Interviewer: The target is an HNH nuclease domain-containing protein from Mycoplasmopsis cynos: MMDKNKVWASVKSNQNGNKKRDFAGRIMDKSAYGDPNSEFCWNIDHILPVSCGGKDELENFIAVHCETNTEKANKFPHFKANNKSFEIRRSNKGFNKYEIVRIK

The starting antibody Fv, with its heavy chain (HC) and light chain (LC) each numbered sequentially, is: VH: QVQLVQSGAEVKKPGASVKVSCKASGYTTDYDIDHWVRQAPGQGLEWMGYIFPFLRIINYHQNFKDRVTMTRDTSISTAYMELSRLRSDDTAVYYCARSGIRGNKSLGLDPWGQGTTVTVSS VL: DIVMSQSPSSLSASVGDRVTITCKSSQSVALKVDGTNLLAWYQQKPGKSPKLLIYWASTRASGVPDRFSGSGSGTDFTLTISSLQPEDFATYYCQQEYNGFTFGQGTKLEIK

Here is the predicted structure of the unmutated complex.
Amino acid sequence: MMDKNKVWASVKSNQNGNKKRDFAGRIMDKSAYGDPNSEFCWNIDHILPVSCGGKDELENFIAVHCETNTEKANKFPHFKANNKSFEIRRSNKGFNKYEIVRIK
Amino acid sequence: QVQLVQSGAEVKKPGASVKVSCKASGYTTDYDIDHWVRQAPGQGLEWMGYIFPFLRIINYHQNFKDRVTMTRDTSISTAYMELSRLRSDDTAVYYCARSGIRGNKSLGLDPWGQGTTVTVSS
Amino acid sequence: DIVMSQSPSSLSASVGDRVTITCKSSQSVALKVDGTNLLAWYQQKPGKSPKLLIYWASTRASGVPDRFSGSGSGTDFTLTISSLQPEDFATYYCQQEYNGFTFGQGTKLEIK
């Protein structure tokens, strides 16, 4: 079982409180983890799929709004979410790191 | 539907190298992941490794890491596996296969090539 | 390496029998994010390439008859064939996909 609080803490925020935005701009509430009845539902997913060499470790985990996660789920390495386009790329900011990058 | 067609049977001497090709026909993309699996006579399946050319990811099983090279020529939709310093116990059928991914999770290996028999003998 | 151990190595059965084959992994193959078990089952007939039957431990691949079912979690998995047909006599392999793509040693299913 991974520590969801550590994944939540890793999400950048300019705001105090329990709300943060995922990479596609949808608002998540810390207390709404896995809550399908909340408009602020969020889950954890991999940045790089494990079958492509992604680690099942904190460095490869990302907090994501439930709707964003659904929109991403069947598409790799390009996908759309919240009317935006994304691609998974190698990060040029760290050794063996991957990131989700907005491309449109 | 994707079909994987492999090159023909090979007979090699110990110490030589072999390069097996695997041509994809039908729908293909740069996002496909190329796996190689071998099966010695009367034995089980042995996963050798994969490449994912789009992100330049290579994952060779440690038993083959020093002797195997996997590549893909995307212009002709063809994957290659080269095994060097062959030994008699490298005699096997070599398969290419692809993995599918849904929701960041593997869907198993499907489809498979027909197999290429490599015989290593003195 | 995650070692995959199948049991039994071989087995004889008659058409219509219910058959179970087990597969044990040396460590968990469940994803930490959602518990999905990255475990697949394959059927291989002599002279043919393997055929995917089950992925994610229990999900049948497209076109696979519903007499094939998979179950289990973590380290312990089972393939069940509820009523054997003549075309089911083959060798069966489990495979983990959590770290690498390693196979069990196989289970040969023969006509009694």
């Amino acid at each position: 079982m991974m520590d969801k609080n550590k994944v939540w803490a890793s999400v950048k925020s300019n705001q105090n409180g329990n709300k943060k935005r995922d990479f596609a701009g949808r608002i998540m509430d810390k207390s709404a983890y896995g809550d399908p009845n909340s408009e602020f539902c969020w889950n954890i997913d991999h940045i790089l799929p494990v079958s492509c060499g992604g680690k099942d470790e904190l460095e490869n985990f990302i907090a994501v709004h439930c709707e964003t996660n659904t929109e991403k789920a069947n598409k790799f390495p390009h996908f759309k979410a919240n009317n935006k386009s994304f691609e998974i790329r190698r990060s040029n900011k760290g050794f063996n790191k991957y990131e989700i990058v907005r491309i449109k | 539907q994707v079909q994987l067609v492999q090159s023909g049977a090979e007979v090699k001497k110990p110490g030589a190298s072999v390069k097996v090709s695997c041509k994809a026909s039908g729908y293909t993309t740069d996002y496909d992941i190329d796996h190689w699996v071998r099966q010695a006579p009367g034995q089980g399946l042995e996963w050798m490794g994969y490449i994912f050319p789009f992100l330049r990811i290579i994952n060779y099983h440690q038993n083959f890491k020093d002797r195997v090279t996997m590549t893909r020529d995307t212009s002709i939709s063809t994957a290659y596996m080269e095994l060097s310093r062959l030994r008699s116990d490298d005699t096997a059928v070599y398969y290419c296969a692809r993995s599918g991914i849904r929701g960041n999770k593997s869907l198993g290996l499907d489809p498979w090539g027909q197999g290429t028999t490599v015989t290593v003998s003195s | 390496d995650i070692v995959m151990s199948q049991s039994p190595s071989s087995l004889s059965a008659s058409v219509g029998d219910r058959v179970t084959i087990t597969c044990k992994s040396s460590q968990s193959v469940a994803l930490k994010v959602d518990g999905t078990n990255l475990l697949a089952w394959y059927q291989q007939k002599p002279g043919k390439s393997p055929k995917l039957l089950i992925y994610w431990a229990s999900t049948r691949a497209s076109g696979v008859p519903d007499r094939f079912s998979g179950s289990g979690s973590g380290t312990d998995f089972t393939l069940t064939i509820s009523s054997l047909q003549p075309e089911d006599f083959a060798t069966y392999y489990c495979q983990q996909e959590y770290n690498g793509f390693t196979f069990g040693q196989g289970t040969k299913l023969e006509i009694k």

Designer: Every structure and outcome here is a computed prediction, plausible but untested by experiment.

Interviewer: Tell me plainly whether HC S106H, in CDR-H3, helps or harms predicted binding.

Designer: It harms. A small hydroxyl side chain becomes a bulkier ring, but neither the start nor this candidate has a reliable placement on the target, so contacts cannot say why. The start remains the running best.

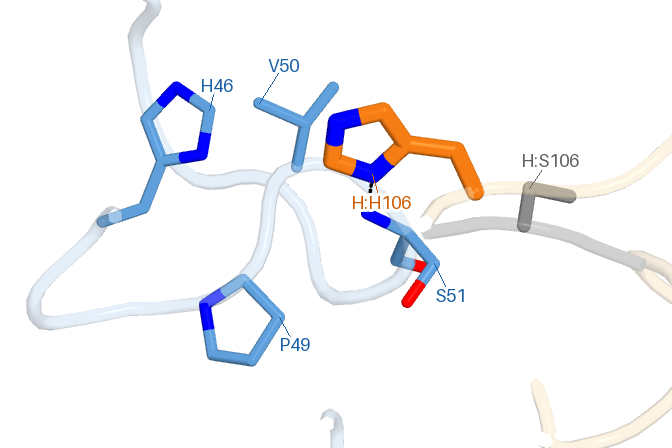
HC S106H, with the old side chain in gray, the new one in orange, and target His46, Pro49, Val50 and Ser51 in blue. Here and below, any dashes link polar atoms that lie close in one sampled model; a bond that most other predictions lack is treated as absent in the text.

Interviewer: Does HC N104M, in the same loop, sacrifice binding strength?

Designer: Yes, predicted strength drops. Methionine is longer and greasier than asparagine and lacks its hydrogen-bonding amide. With the docking uncertain, I cannot name a lost partner.

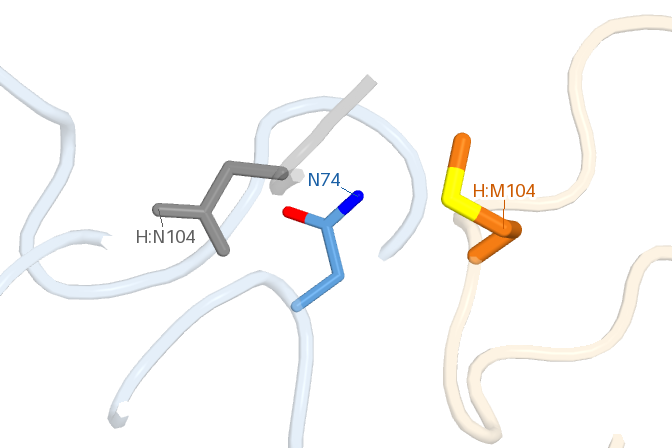
HC N104M near target Asn74, with the old binder laid onto the new pose.

Interviewer: What does HC F54L do to binding?

Designer: It weakens predicted binding. Leucine keeps this CDR-H2 position hydrophobic but gives up the flat ring. Shape may matter here, though neither version settles clearly on the target.

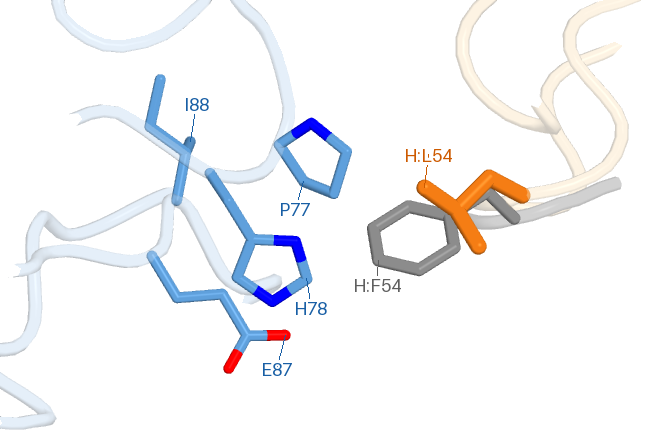
HC F54L with target Pro77, His78, Glu87 and Ile88.

Interviewer: Is the LC L31Y candidate a weaker or stronger partner for the target?

Designer: Weaker, the prediction says. This puts a large aromatic side chain with a hydroxyl into CDR-L1, and there are no dependable contacts to explain the loss.

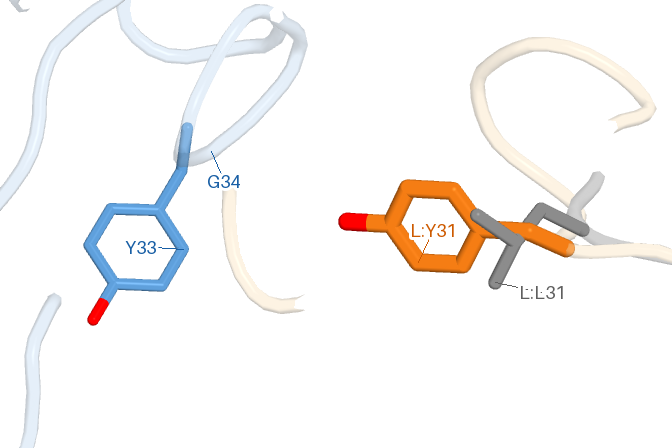
LC L31Y near target Tyr33 and Gly34, with the old binder overlaid on the new pose.

Interviewer: Tag the LC L31N candidate as better, worse or a tie.

Designer: Worse, as modelled. Asparagine is close to leucine in size but polar, so the loss of hydrophobic surface could be the cost. The binding arrangement is still unresolved.

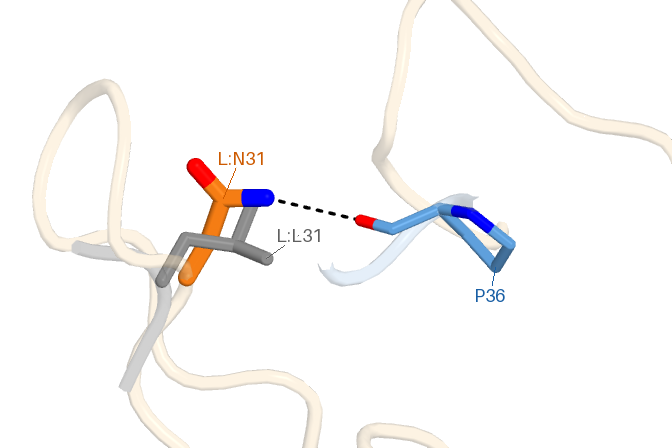
LC L31N near target Pro36, with the old binder superimposed on the new pose.

Interviewer: Is LC L31H an upgrade?

Designer: No, a predicted downgrade, again without a trustworthy placement. Tyrosine, asparagine and histidine all bring polar groups and all trail leucine, which suggests a preference for an aliphatic side chain.

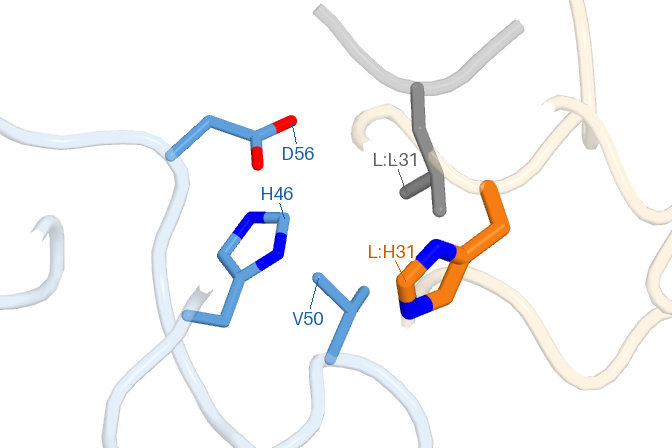
LC L31H with target His46, Val50 and Asp56.

Interviewer: Plainly, does HC N104R help or harm?

Designer: It harms predicted binding. Arginine is charged and methionine nonpolar, but both are longer than asparagine. Length may be the shared problem, though the complex is too uncertain to show it.

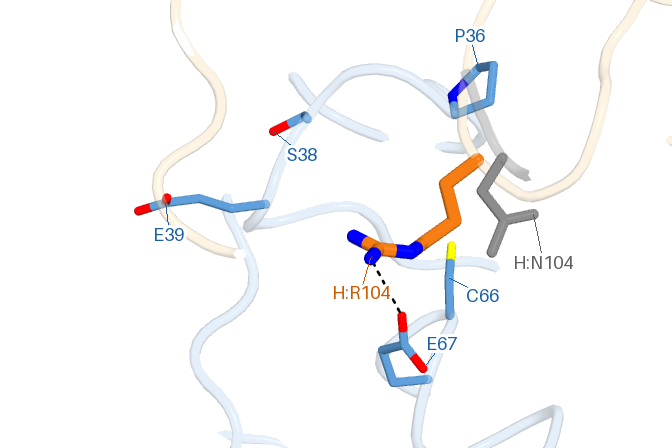
HC N104R near target Pro36, Ser38, Glu39, Cys66 and Glu67, with the old binder laid onto the new pose.

Interviewer: Does LC Y98V give up binding strength?

Designer: Yes, it is expected to. Valine removes both the ring and the hydroxyl from this CDR-L3 position. Without a firm docking, I cannot tell which matters.

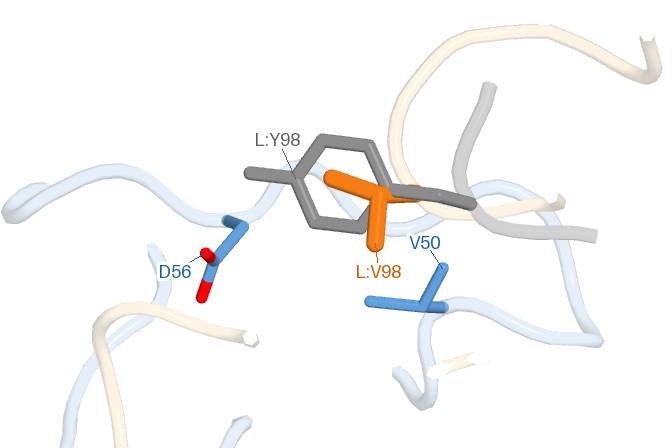
LC Y98V with target Val50 and Asp56.

Interviewer: What does HC L55Q do to binding?

Designer: It weakens computed binding. A hydrophobic CDR-H2 side chain becomes a polar amide, which is generally costlier to bury. That is a possible reason, with no reliable contacts behind it.

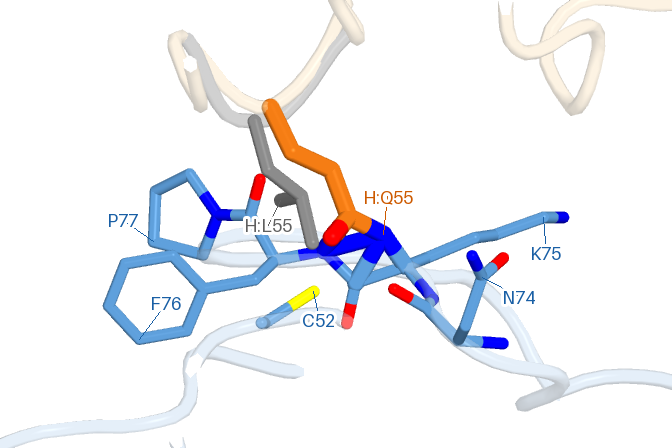
HC L55Q near target Cys52, Asn74, Lys75, Phe76 and Pro77, with the old binder overlaid on the new pose.

Interviewer: Does HC S106Y make a weaker or stronger partner?

Designer: Weaker, by prediction. Like histidine, tyrosine puts a ring in place of a small serine, so room may be limited, although the placement stays doubtful. The start is still the running best.

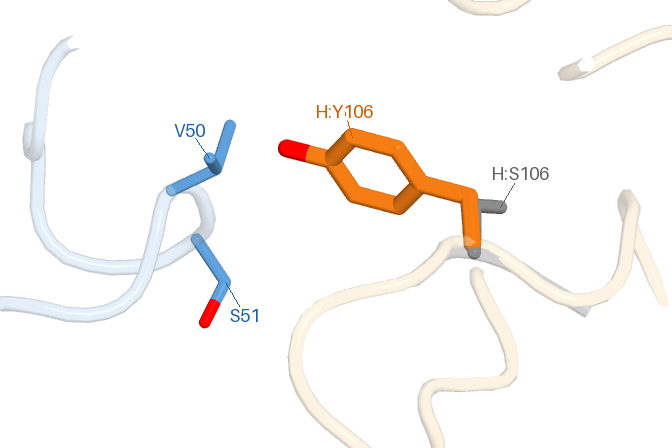
HC S106Y near target Val50 and Ser51, with the old binder superimposed on the new pose.

Interviewer: How do you tag HC Y31H: better, worse or tie?

Designer: Better, and by a large predicted margin. With tyrosine at this CDR-H1 position, the antibody has no settled placement. With histidine it docks convincingly, and the new ring rests against target Pro77 and His78, where a loop meets a strand. The smaller ring may fit a spot that tyrosine crowds. This candidate becomes the running best.

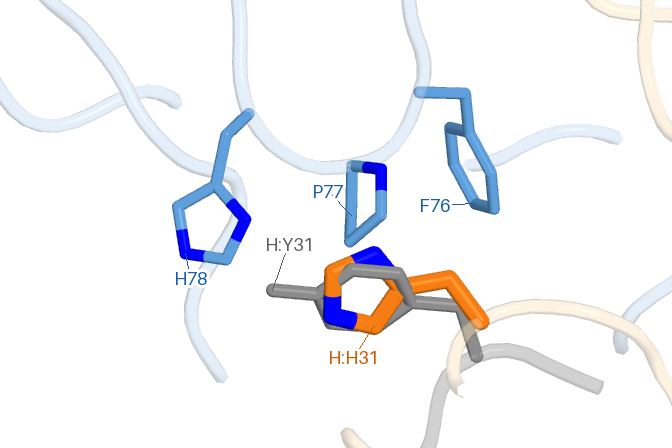
HC Y31H with target Phe76, Pro77 and His78.

Interviewer: On that background, is HC D110S an upgrade?

Designer: No, more of a sidegrade in the prediction. Neither aspartate nor serine at this CDR-H3 position keeps in touch with the target, which probably explains why removing the charge matters little. The swap is not kept.

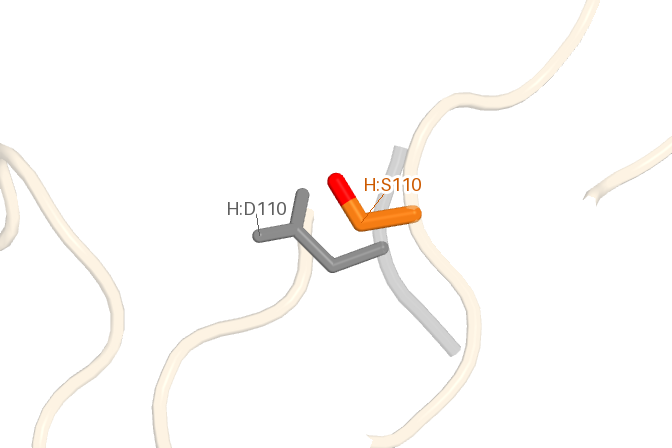
HC D110S, with no target residue close enough to be drawn.

Interviewer: Tell me whether HC F54N helps or harms.

Designer: It harms predicted binding severely. In the running best, HC Phe54 lies against target Pro77 and His78, and with asparagine the whole docking becomes uncertain. Aromatic faces pair well with proline and histidine rings. Since leucine also falls short here, I infer that the ring matters beyond simple hydrophobicity. Phenylalanine stays.

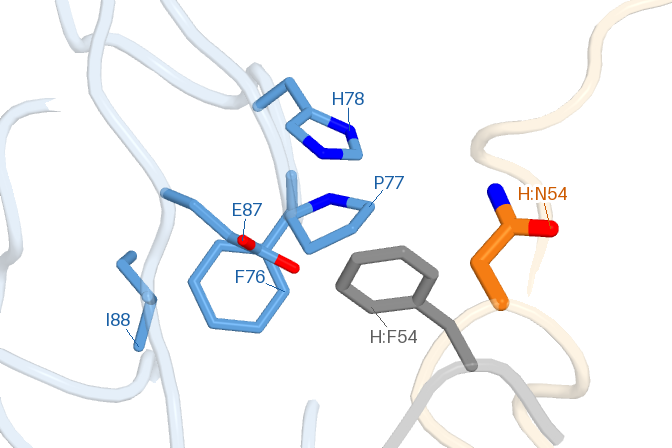
HC F54N with target Phe76, Pro77, His78, Glu87 and Ile88.

Interviewer: Does HC Y50S sacrifice binding strength?

Designer: No, predicted strength is roughly preserved. This CDR-H2 tyrosine touches target Cys52 and hydrogen-bonds to the backbone of target Gly53. Serine makes no lasting contact, and HC Leu55 also loses touch with target Arg89. The contacts do not explain why those losses cost so little. The running best keeps its tyrosine.

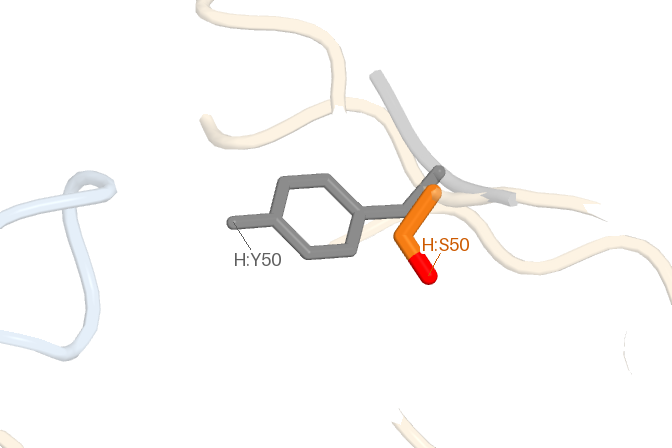
HC Y50S, with the old binder laid onto the new pose and no target residue near enough to draw.

Interviewer: What does LC F101D do to binding?

Designer: It strengthens predicted binding. The CDR-L3 phenylalanine sits against target Ser51, whereas aspartate has no persistent target partner. Elsewhere, LC Leu38 gains a hydrophobic contact with target Val50. Removing the bulky ring may let that target loop settle against the LC, but nothing points to a role for the charge itself. The swap joins HC Y31H in the running best.

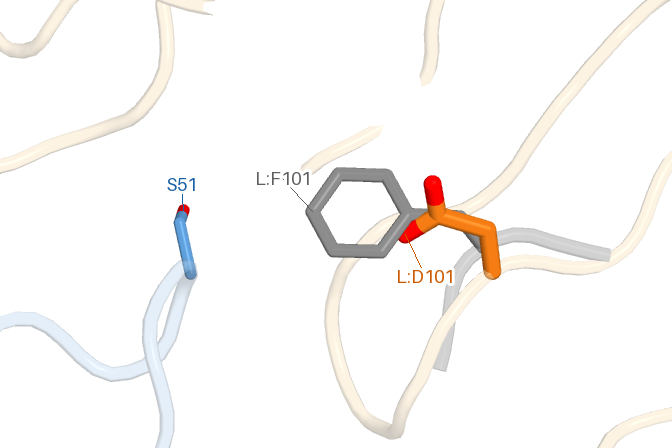
LC F101D with target Ser51.

Interviewer: Is the HC S99M candidate a weaker or stronger partner?

Designer: Stronger, it appears from the model. Serine at this CDR-H3 position does not consistently reach the target, while methionine meets target Ser51. Its long, flexible side chain plausibly fills space beside that loop. This swap is carried forward too.

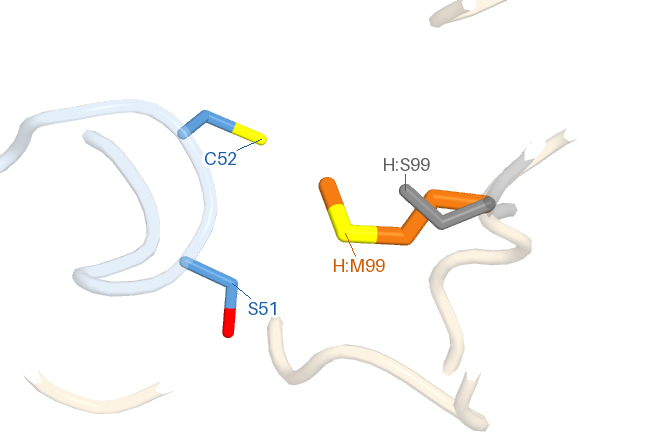
HC S99M with target Ser51 and Cys52.

Interviewer: Better, worse or tie for HC F54Y?

Designer: A predicted tie. Tyrosine keeps phenylalanine's contacts with target Pro77 and His78, in line with a need for an aromatic ring. It adds hydrogen bonds to target His78, Glu87 and the backbone of Ile88, while HC Ile57 loses contact with target Leu48. That loss, or the cost of stripping water from the hydroxyl, may offset the new bonds. The running best is unchanged.

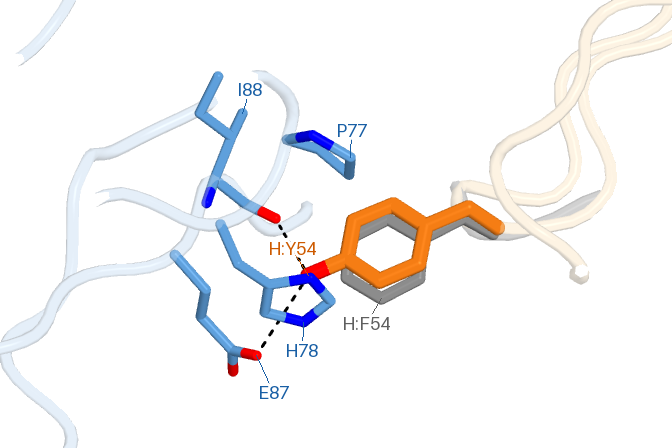
HC F54Y with target Pro77, His78, Glu87 and Ile88.

Interviewer: Is HC N104Q an upgrade?

Designer: No, a computed downgrade. HC Asn104 nestles against target Asp45 and Pro49, hydrogen-bonding to Asp45 and the backbone of target His46. Glutamine touches target Pro49 and Lys72 but loses those bonds, and LC Leu38 parts from target Val50. The extra methylene probably carries the amide past its partners, which fits the poorer results with the longer methionine and arginine. Asparagine stays.

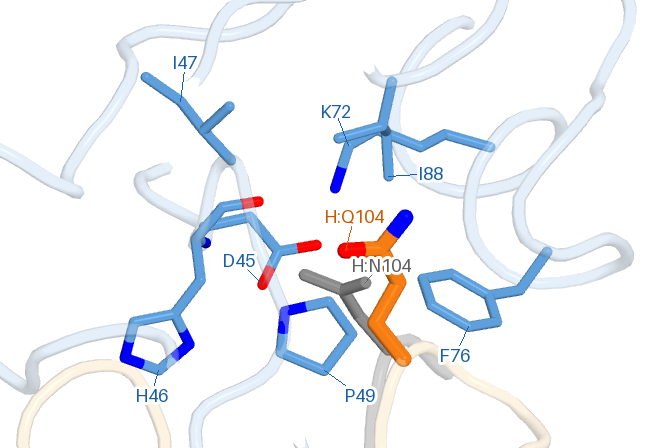
HC N104Q with target residues including Asp45, His46, Pro49 and Lys72.

Interviewer: Which design is best overall?

Designer: The one carrying HC Y31H, HC S99M and LC F101D. It has a confidently modelled interface and is predicted to bind far better than the start: VH: QVQLVQSGAEVKKPGASVKVSCKASGYTTDHDIDHWVRQAPGQGLEWMGYIFPFLRIINYHQNFKDRVTMTRDTSISTAYMELSRLRSDDTAVYYCARMGIRGNKSLGLDPWGQGTTVTVSS VL: DIVMSQSPSSLSASVGDRVTITCKSSQSVALKVDGTNLLAWYQQKPGKSPKLLIYWASTRASGVPDRFSGSGSGTDFTLTISSLQPEDFATYYCQQEYNGDTFGQGTKLEIK

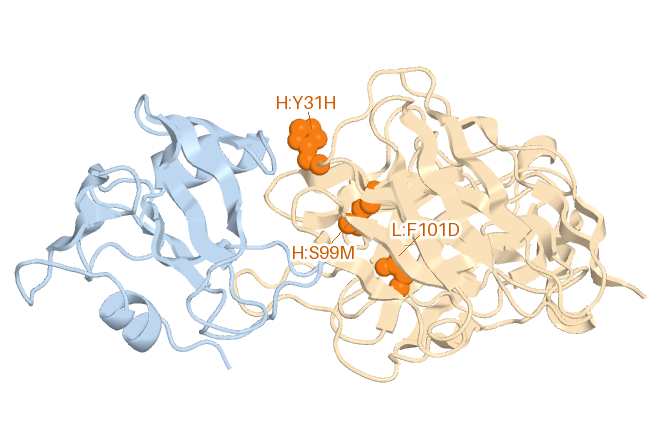
The whole final complex, with the target in pale blue, the binder in pale orange, and side chains that differ from the start as orange spheres.

Interviewer: So what does this target want from a binder?

Designer: The predictions favor well-sized rings against the target's Pro77 and His78 patch: histidine rather than tyrosine at HC 31, and phenylalanine or tyrosine at HC 54. The largest effects come at these positions. They also favor hydrophobic leucine at HC 55, which in the final model lies on target strand residues Ile88, Arg89 and Tyr98.

Along the target stretch from Asp45 to Ser51, they favor the right reach. That means a short amide at HC 104 for Asp45 and the His46 backbone, methionine at HC 99 to meet Ser51, and a small serine at HC 106, whose backbone hydrogen-bonds to that same target residue. On the LC, they favor Leu31 against target His46 and Val50, Tyr98 hydrogen-bonding to target Asp56, and aspartate over phenylalanine at position 101.

The predictions argue against losing the ring at HC 54, lengthening HC 104, adding a ring at HC 106, shrinking LC 98 to valine, or putting polar groups in place of the leucines at HC 55 and LC 31. They also caution against judging by contacts alone, since HC Y50S loses a hydrogen bond and HC F54Y gains new ones, yet expected binding hardly moves with either.